Substitutions in an antibody Fv against a Eubacteriales zinc finger domain-containing protein

The target is a zinc finger domain-containing protein from Eubacteriales, or possibly one domain of it: MDQVVFCQSCGMPLESDDVKGTEKDGSKSECYCSYCYQNGGFTQDITMDEMIEINLNYLDEWNKGAEQKVTVEQAREQLRQFLPTLKRWQP

The starting binder is an antibody Fv with these variable domains: VH: QVQLVQSGAEVKKPGSSVKVSCKASGYDKTFRNVHWVRQAPGQGLEWIGYIRRSDGYTEYNQKFKDKATITADESTNTAYMELSSLRSEDTAVYYCARGGLVFAYWGQGTLVTVSS VL: DIQMTQSPSTLSASVGDRVTITCSASSSVRYLHWYQQKPGKAPKLLIYTFNKLQSGVPARFSGSGSGTEFTLTISSLQPDDFATYYCHQSNGGRTTFGQGTKVEVK

Here is the predicted structure of the unmutated complex.
Amino acid sequence: MDQVVFCQSCGMPLESDDVKGTEKDGSKSECYCSYCYQNGGFTQDITMDEMIEINLNYLDEWNKGAEQKVTVEQAREQLRQFLPTLKRWQP
Amino acid sequence: QVQLVQSGAEVKKPGSSVKVSCKASGYDKTFRNVHWVRQAPGQGLEWIGYIRRSDGYTEYNQKFKDKATITADESTNTAYMELSSLRSEDTAVYYCARGGLVFAYWGQGTLVTVSS
Amino acid sequence: DIQMTQSPSTLSASVGDRVTITCSASSSVRYLHWYQQKPGKAPKLLIYTFNKLQSGVPARFSGSGSGTEFTLTISSLQPDDFATYYCHQSNGGRTTFGQGTKVEVK
């Protein structure tokens, strides 16, 4: 069974090495995508709330694949439950 | 809120160097990327590069990699950009800006004039 | 690096006009922002992440687009809106500005 791995910063799927970020030694990150993580550090100096709003920009794309569409407020609440489980946003 | 205060205007001779400072103040003194942006007279905005304050990692626009050196001093919450081997085409306003995603906060700009 | 091309370079308009500025990228961008700049001043953030209005920015400003084509719209131009506008992309730390669009009095 294939394991789906998500970026521990933004939640995007890490489906191939092409979308993975880089560690300080240049190796591919197993935790973070290339938009979020380069050379062993985060590229974006943002809060979790800011990341939630970034993810909401893709709501229409989410709804295209869903049998039940969600509203912006429903999606925001789902992200408020989801993002804190990701490694970047844990204390 | 965050305020970015830059050092004052500079008049320099060709061949010299200049170091512009950008001090962040306000309640958010933690890890913040600092970007530098150039605007030559009558021209558009050009990204120079940035420093990631958490570990000092820098990245530069290829155009400026042999011209600009970006550093930071964590004890004073200040970033610096040094321009070397100044020429007349380096005359510009230099801005610092905070953020890796958006530049919501900008310094007031530092005019560097290079003339003989 | 992703090249950003704005159109038009200069736009003459009157108060009350609907103003549309476009920004084209050489490849898909992850984040796209818009800034306003007036002479002698630092740029001011208007729109972040494609279509989000920055706090304090009037509702007559809006952003749209995705992928490689983006639009800034001013629904009814006001005297305060005569300025130069820049699009700005960021992909993993490296960024690029468009060349700017000057909106001037007709």

The site combines a loop stretch from Gln38 to Ile46 with a helical face bearing Glu50, Glu53, Ile54, Asn57 and Tyr58. Loop residues Cys10, Met12, Lys24 and Tyr35 complete it. Target residues have no prefix, while binder residues carry H: (heavy) or L: (light) and are numbered sequentially along each chain shown.

All structures and binding outcomes here are computed, not measured. Each mutant is built from and compared with the template, meaning the best design so far. The first template is the starting Fv, which cannot be placed on the target with confidence.

The L:Gly93Ser mutant is predicted to bind the target about as well as the template does. Serine adds a small side chain to CDR-L3, and this rests against Thr43. That contact brings no evident advantage in this background, so the substitution is not kept.

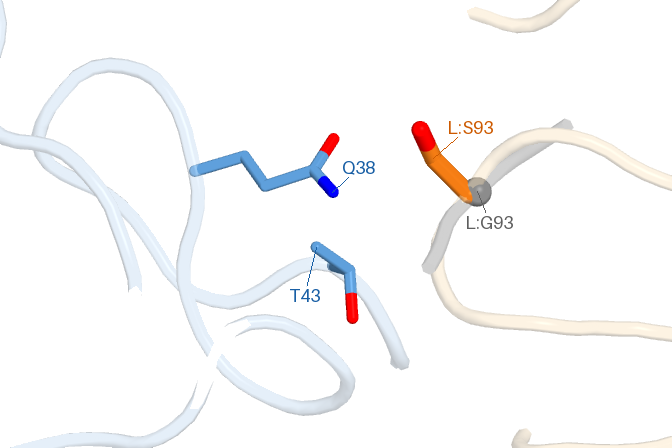
L:Gly93Ser with target Gln38 and Thr43, showing the old side chain in gray, the new one in orange and target residues in blue. Each close-up shows one of several predicted models, with close polar atoms joined by dashes; the text goes by what most predictions agree on, which may be fewer bonds.

H:Asn33Gln likely makes the Fv a looser binder than the template. The substitution keeps the amide at this CDR-H1 position but moves it one methylene farther out. Neither version has a reliable binding geometry, so contacts cannot explain the decline, and the asparagine stays.

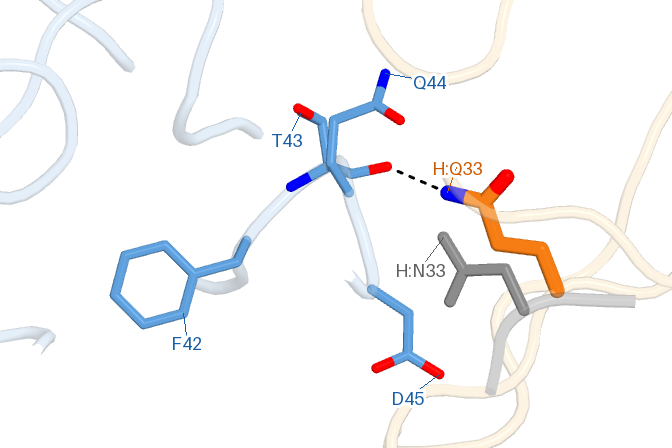
H:Asn33Gln with target Phe42, Thr43, Gln44 and Asp45.

Modelling H:Arg52Thr suggests poorer binding to the target. A long, positively charged side chain in CDR-H2 becomes short and neutral. Lost reach or hydrogen-bonding capacity could matter, but the complex remains too uncertain to tell. The template is unchanged.

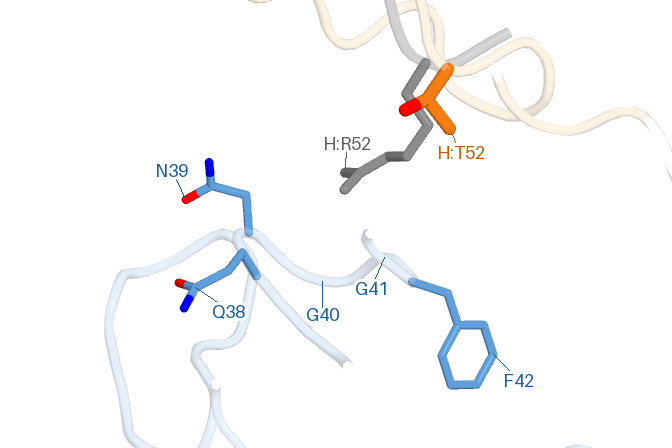
H:Arg52Thr with the target stretch from Gln38 to Phe42.

Together, H:Leu101Arg and L:Gly92Ile are predicted to make the Fv stick to the target less tightly. The first puts a charge in place of a hydrophobic side chain in CDR-H3, and the second adds branched bulk to CDR-L3. With no dependable placement and two simultaneous changes, the loss cannot be assigned to either. Both are dropped.

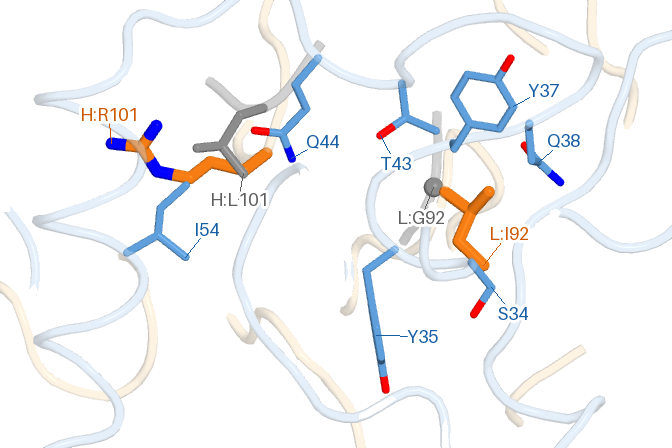
H:Leu101Arg and L:Gly92Ile with target residues including Tyr35, Thr43, Gln44 and Ile54.

H:Arg52Lys probably leaves the Fv binding less tightly than the template, and it is not kept. The orientation on the target is again unresolved. Lysine preserves the charge but lacks arginine's flat guanidinium group, which suggests that positive charge alone is not enough here.

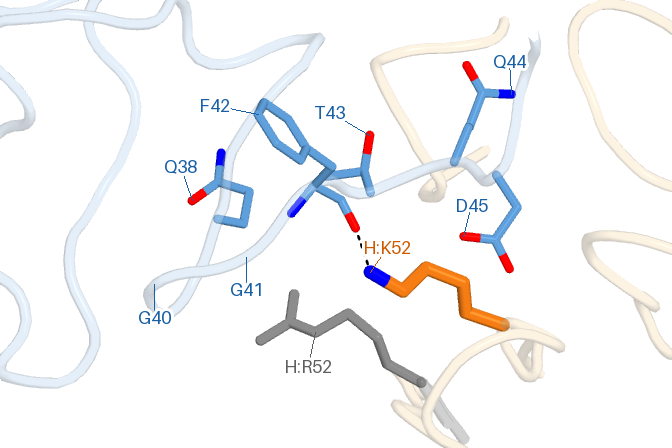
H:Arg52Lys with target Gln38 and the stretch from Gly40 to Asp45.

The mutant combining H:Arg52Tyr and L:Tyr31Lys is expected to bind less avidly than the template. CDR-H2 trades a charge for an aromatic ring, while CDR-L1 does the reverse. No trustworthy contacts separate their effects, although the result agrees with the other replacements of H:Arg52. Neither is carried forward.

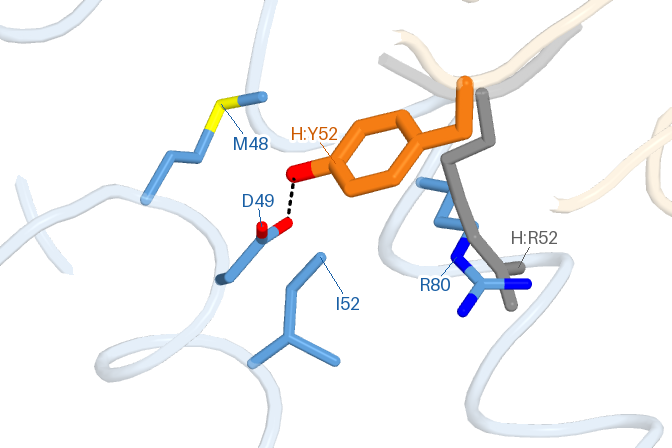
H:Arg52Tyr, with the old binder laid onto the new pose, and target Met48, Asp49, Ile52 and Arg80.

L:Gly92Leu likely makes the Fv a looser binder. Glycine fits tight spaces and allows backbone angles that other residues disfavor, so leucine may crowd or reshape CDR-L3. The modelled complex is too uncertain to confirm this. The template keeps its glycine.

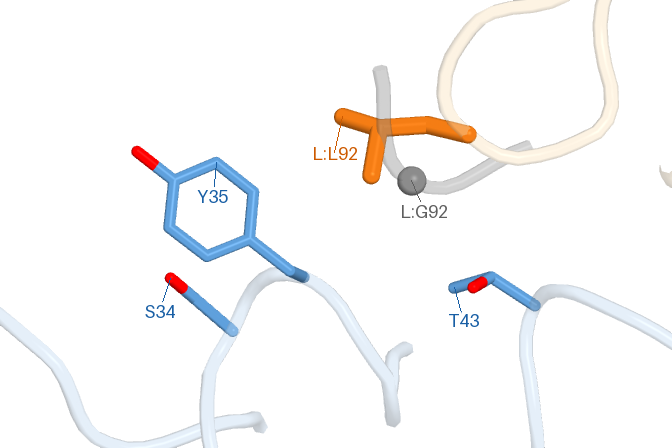
L:Gly92Leu with target Ser34, Tyr35 and Thr43.

Modelling H:Phe31Ile with H:Arg32Lys suggests better binding than the template's. The Fv now takes up a defined position, with CDR-H1 beside Asp45. H:Ile31 only grazes that residue, while H:Lys32 hydrogen-bonds to it through the binder's backbone. Since this bond does not use the lysine's charge, the pair may help by letting the loop sit more favorably, though neither substitution can be credited alone. This mutant becomes the template.

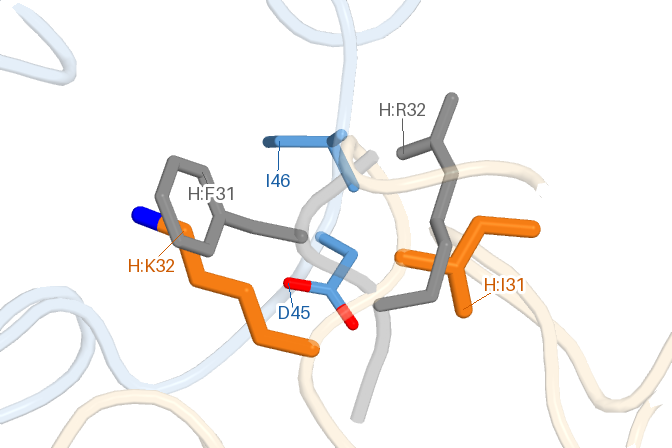
H:Phe31Ile and H:Arg32Lys with target Asp45 and Ile46.

Put simply, L:Gly92Ile with L:Gly93Ala is predicted to make the Fv stick far less tightly. In the template, the backbone of L:Gly92 hydrogen-bonds to Gln44, and L:Gly93 brushes Thr43 and Gln44. With both glycines replaced, the Fv no longer has a reliable placement. The added bulk plausibly prevents a close approach of CDR-L3, and the pair is discarded.

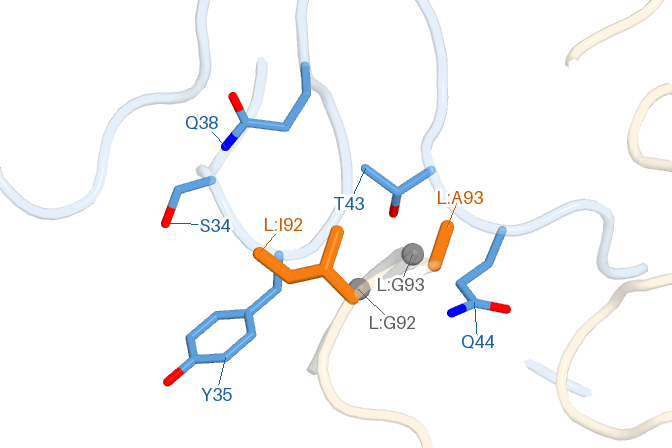
L:Gly92Ile and L:Gly93Ala with target Ser34, Tyr35, Gln38, Thr43 and Gln44.

L:Tyr31Asn with L:Gly92Ile probably leaves the Fv binding far less tightly than the template. Before the change, L:Tyr31 lies against Ile54 on the helix and L:Gly92 makes its backbone bond to Gln44. Afterwards, the whole binding geometry is uncertain. Asparagine offers much less nonpolar surface for Ile54, and every mutant with a large residue at L:92 has fared worse, so either change could contribute. Neither is kept.

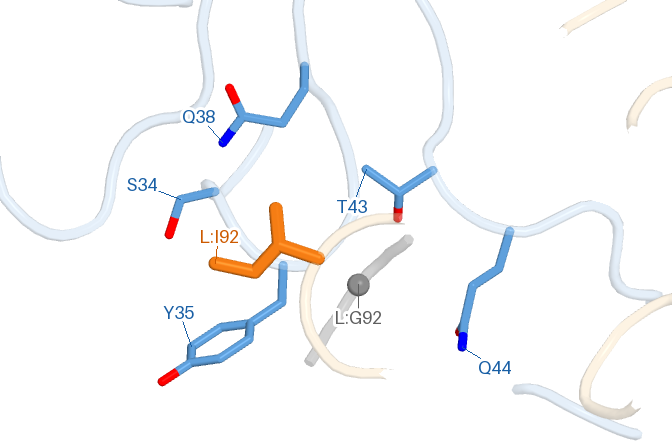
L:Gly92Ile with target Ser34, Tyr35, Gln38, Thr43 and Gln44.

The H:Asn33Ile mutant is expected to bind more avidly than the template. Asparagine hydrogen-bonds to the backbone of Thr43. Isoleucine gives up that bond and instead packs along Thr43, Gln44 and Asp45, while the bond from its own backbone to Asp45 persists. In CDR-H3, H:Arg98 also gains a salt bridge with Asp45. A snug, branched side chain thus seems to suit this polar loop better than an amide, which fits the earlier result with glutamine. The substitution joins the template.

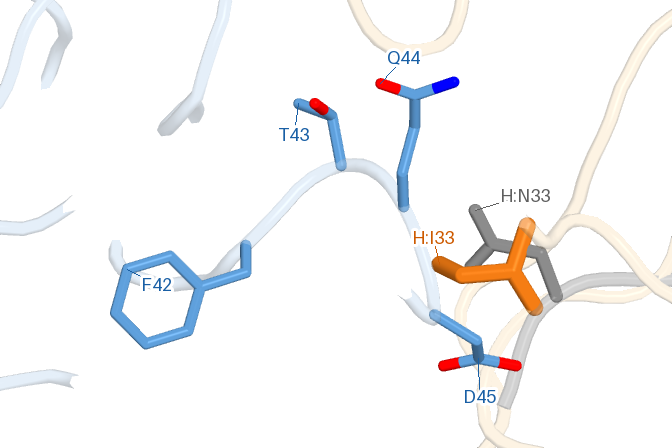
H:Asn33Ile with target Phe42, Thr43, Gln44 and Asp45.

L:Gly93Ser, made on this template, likely gives a tighter binder. Glycine only skims Tyr35, Thr43 and Gln44, whereas serine settles against Thr43. The backbone bond of L:Gly92 moves from Gln44 to Thr43, H:Lys32 gains packing against Asp45, and H:Arg98 gains a hydrogen bond to the Asp45 backbone. In exchange, L:Arg30 loses its backbone bond to Tyr58 and L:Asn91 its packing against Tyr35. The same substitution is neutral in the starting Fv, so its value appears to depend on the intervening CDR-H1 changes. It is carried forward.

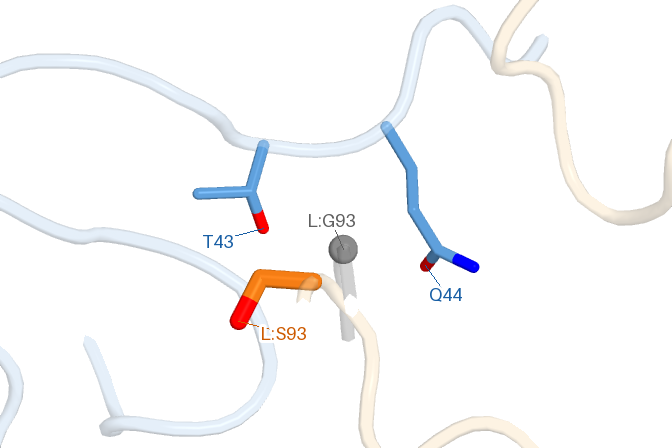
L:Gly93Ser with target Thr43 and Gln44.

Modelling H:Ile31Tyr with H:Tyr50Phe suggests better binding to the target. H:31 regains an aromatic ring but still only grazes Asp45, and H:50 in CDR-H2 sheds a hydroxyl while remaining in marginal contact with Thr43. The recently gained packing of H:Lys32 and the bond from H:Arg98 to the Asp45 backbone both disappear. These contacts do not explain the improvement. The pair enters the template together.

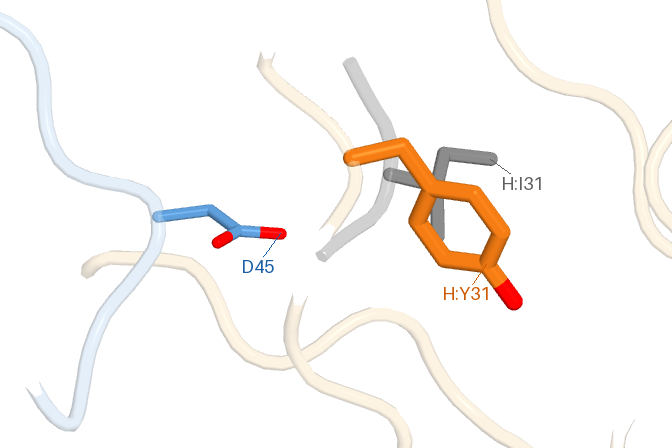
H:Ile31Tyr with target Asp45.

H:Tyr31Ile with H:Val102Ala is predicted to leave the Fv sticking about as tightly as before. Either residue at H:31 makes only glancing contact with Asp45, and neither residue at H:102, in CDR-H3, engages the target consistently. Both positions look tolerant, although opposing effects could be cancelling. The template stays as it is.

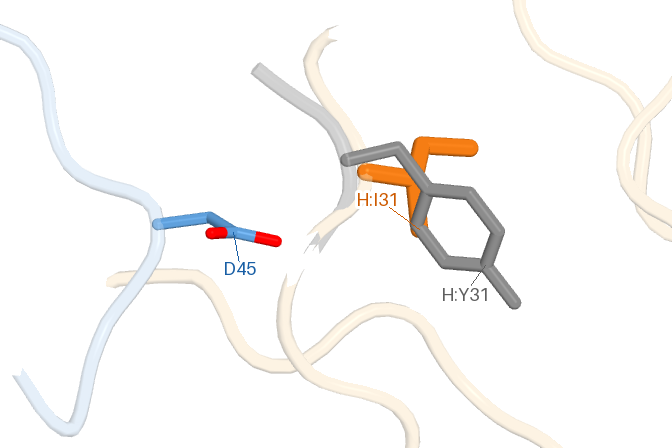
H:Tyr31Ile with target Asp45.

H:Ala104Asp probably leaves the Fv binding less tightly. This CDR-H3 position has no lasting contact with the target before or after, yet the salt bridge from H:Arg98 to Asp45 and the backbone bond from L:Gly92 to Thr43 are lost. The new carboxylate may compete for H:Arg98 or shift the loop, disturbing the interface indirectly. Alanine is retained.

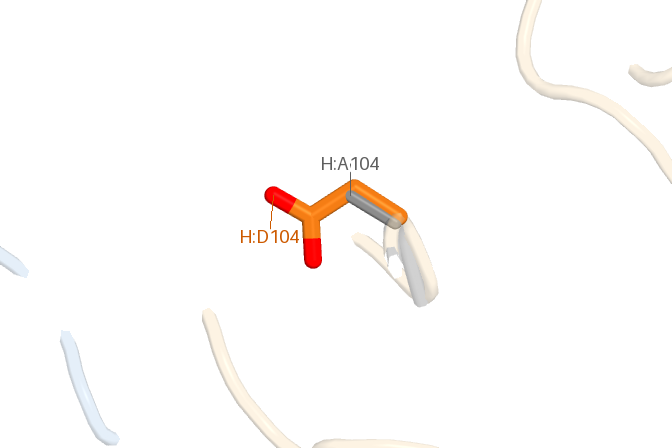
H:Ala104Asp, with no target residue close enough to be drawn.

The mutant combining H:Val34Ile and H:Ala104Asp is expected to bind far less avidly than the template. Neither position steadily touches the target in either form, and the same salt bridge and backbone bond vanish. The larger side chain at H:34 might disturb CDR-H1 next to H:Ile33, but the contacts do not show why the drop exceeds that for the aspartate alone. Both changes are dropped.

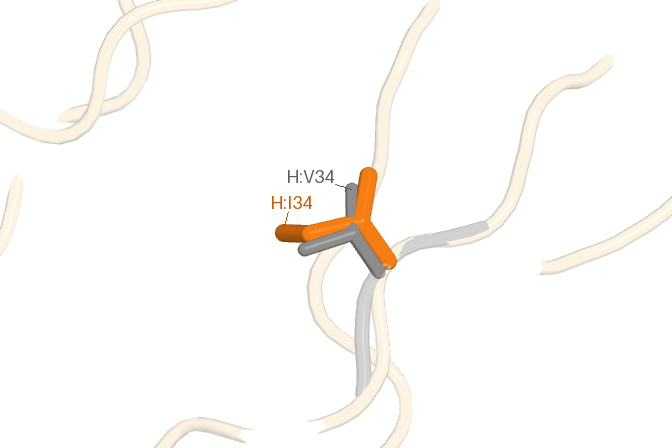
H:Val34Ile, with no target residue near enough to appear.

H:Ser54Lys with H:Ala104Asp likely makes the Fv a far looser binder than the template. Neither serine nor lysine at H:54, in CDR-H2, finds a stable partner on the target, and H:104 also stays out of contact. Once more the H:Arg98 salt bridge and the L:Gly92 backbone bond are lost, as with the aspartate alone, leaving the extra decline unexplained. Neither substitution is kept.

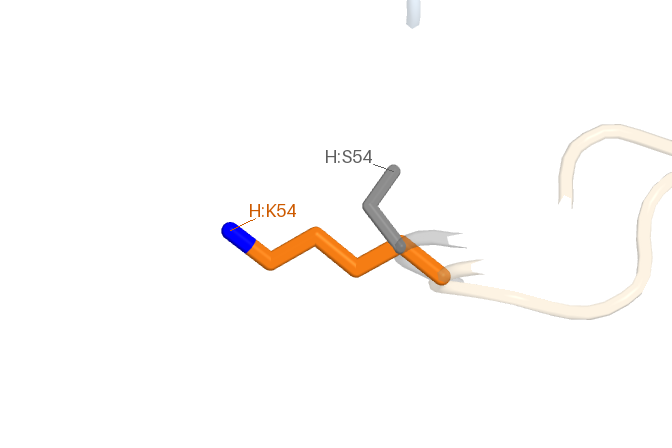
H:Ser54Lys, with no target residue within drawing range.

The best design overall carries H:Phe31Tyr, H:Arg32Lys, H:Asn33Ile, H:Tyr50Phe and L:Gly93Ser. It is predicted to bind far better than the starting Fv, and its interface is modelled with confidence.

Its sequence is: VH: QVQLVQSGAEVKKPGSSVKVSCKASGYDKTYKIVHWVRQAPGQGLEWIGFIRRSDGYTEYNQKFKDKATITADESTNTAYMELSSLRSEDTAVYYCARGGLVFAYWGQGTLVTVSS VL: DIQMTQSPSTLSASVGDRVTITCSASSSVRYLHWYQQKPGKAPKLLIYTFNKLQSGVPARFSGSGSGTEFTLTISSLQPDDFATYYCHQSNGSRTTFGQGTKVEVK

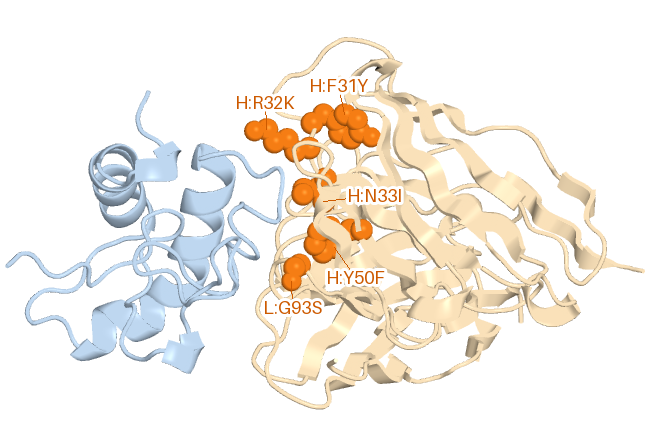
The whole final complex, with the target in pale blue, the binder in pale orange and side chains that differ from the start as orange spheres.

The predictions favor a binder that fits closely around the target loop from Thr43 to Asp45. Asp45 is the focus, hydrogen-bonding with the backbones of H:Lys32, H:Ile33 and H:Gly99 and forming a salt bridge with H:Arg98. This favors a branched hydrophobic residue at H:33 and an available positive charge at H:98. CDR-L3 meets Thr43 best with small residues, glycine at L:92 for a backbone bond and serine at L:93 for packing.

Earlier in the target loop, arginine is preferred at H:52, where it hydrogen-bonds to the backbones of Gln38, Asn39, Gly41 and Phe42, while H:Tyr57 lies against Gln38 and Asn39. Toward the helix, H:Leu101 covers Ile46, Glu50 and Ile54, and L:Tyr31 also covers Ile54. Nonpolar or aromatic side chains seem suited to these two positions, though neither is varied alone. L:Arg30 rests on Tyr35, and L:Lys52 lies against Glu53 and hydrogen-bonds to Asn57. The predictions argue against replacing H:Arg52, even with lysine, against bulk at L:92, and against aspartate at H:104, which costs the Asp45 salt bridge without itself engaging the target.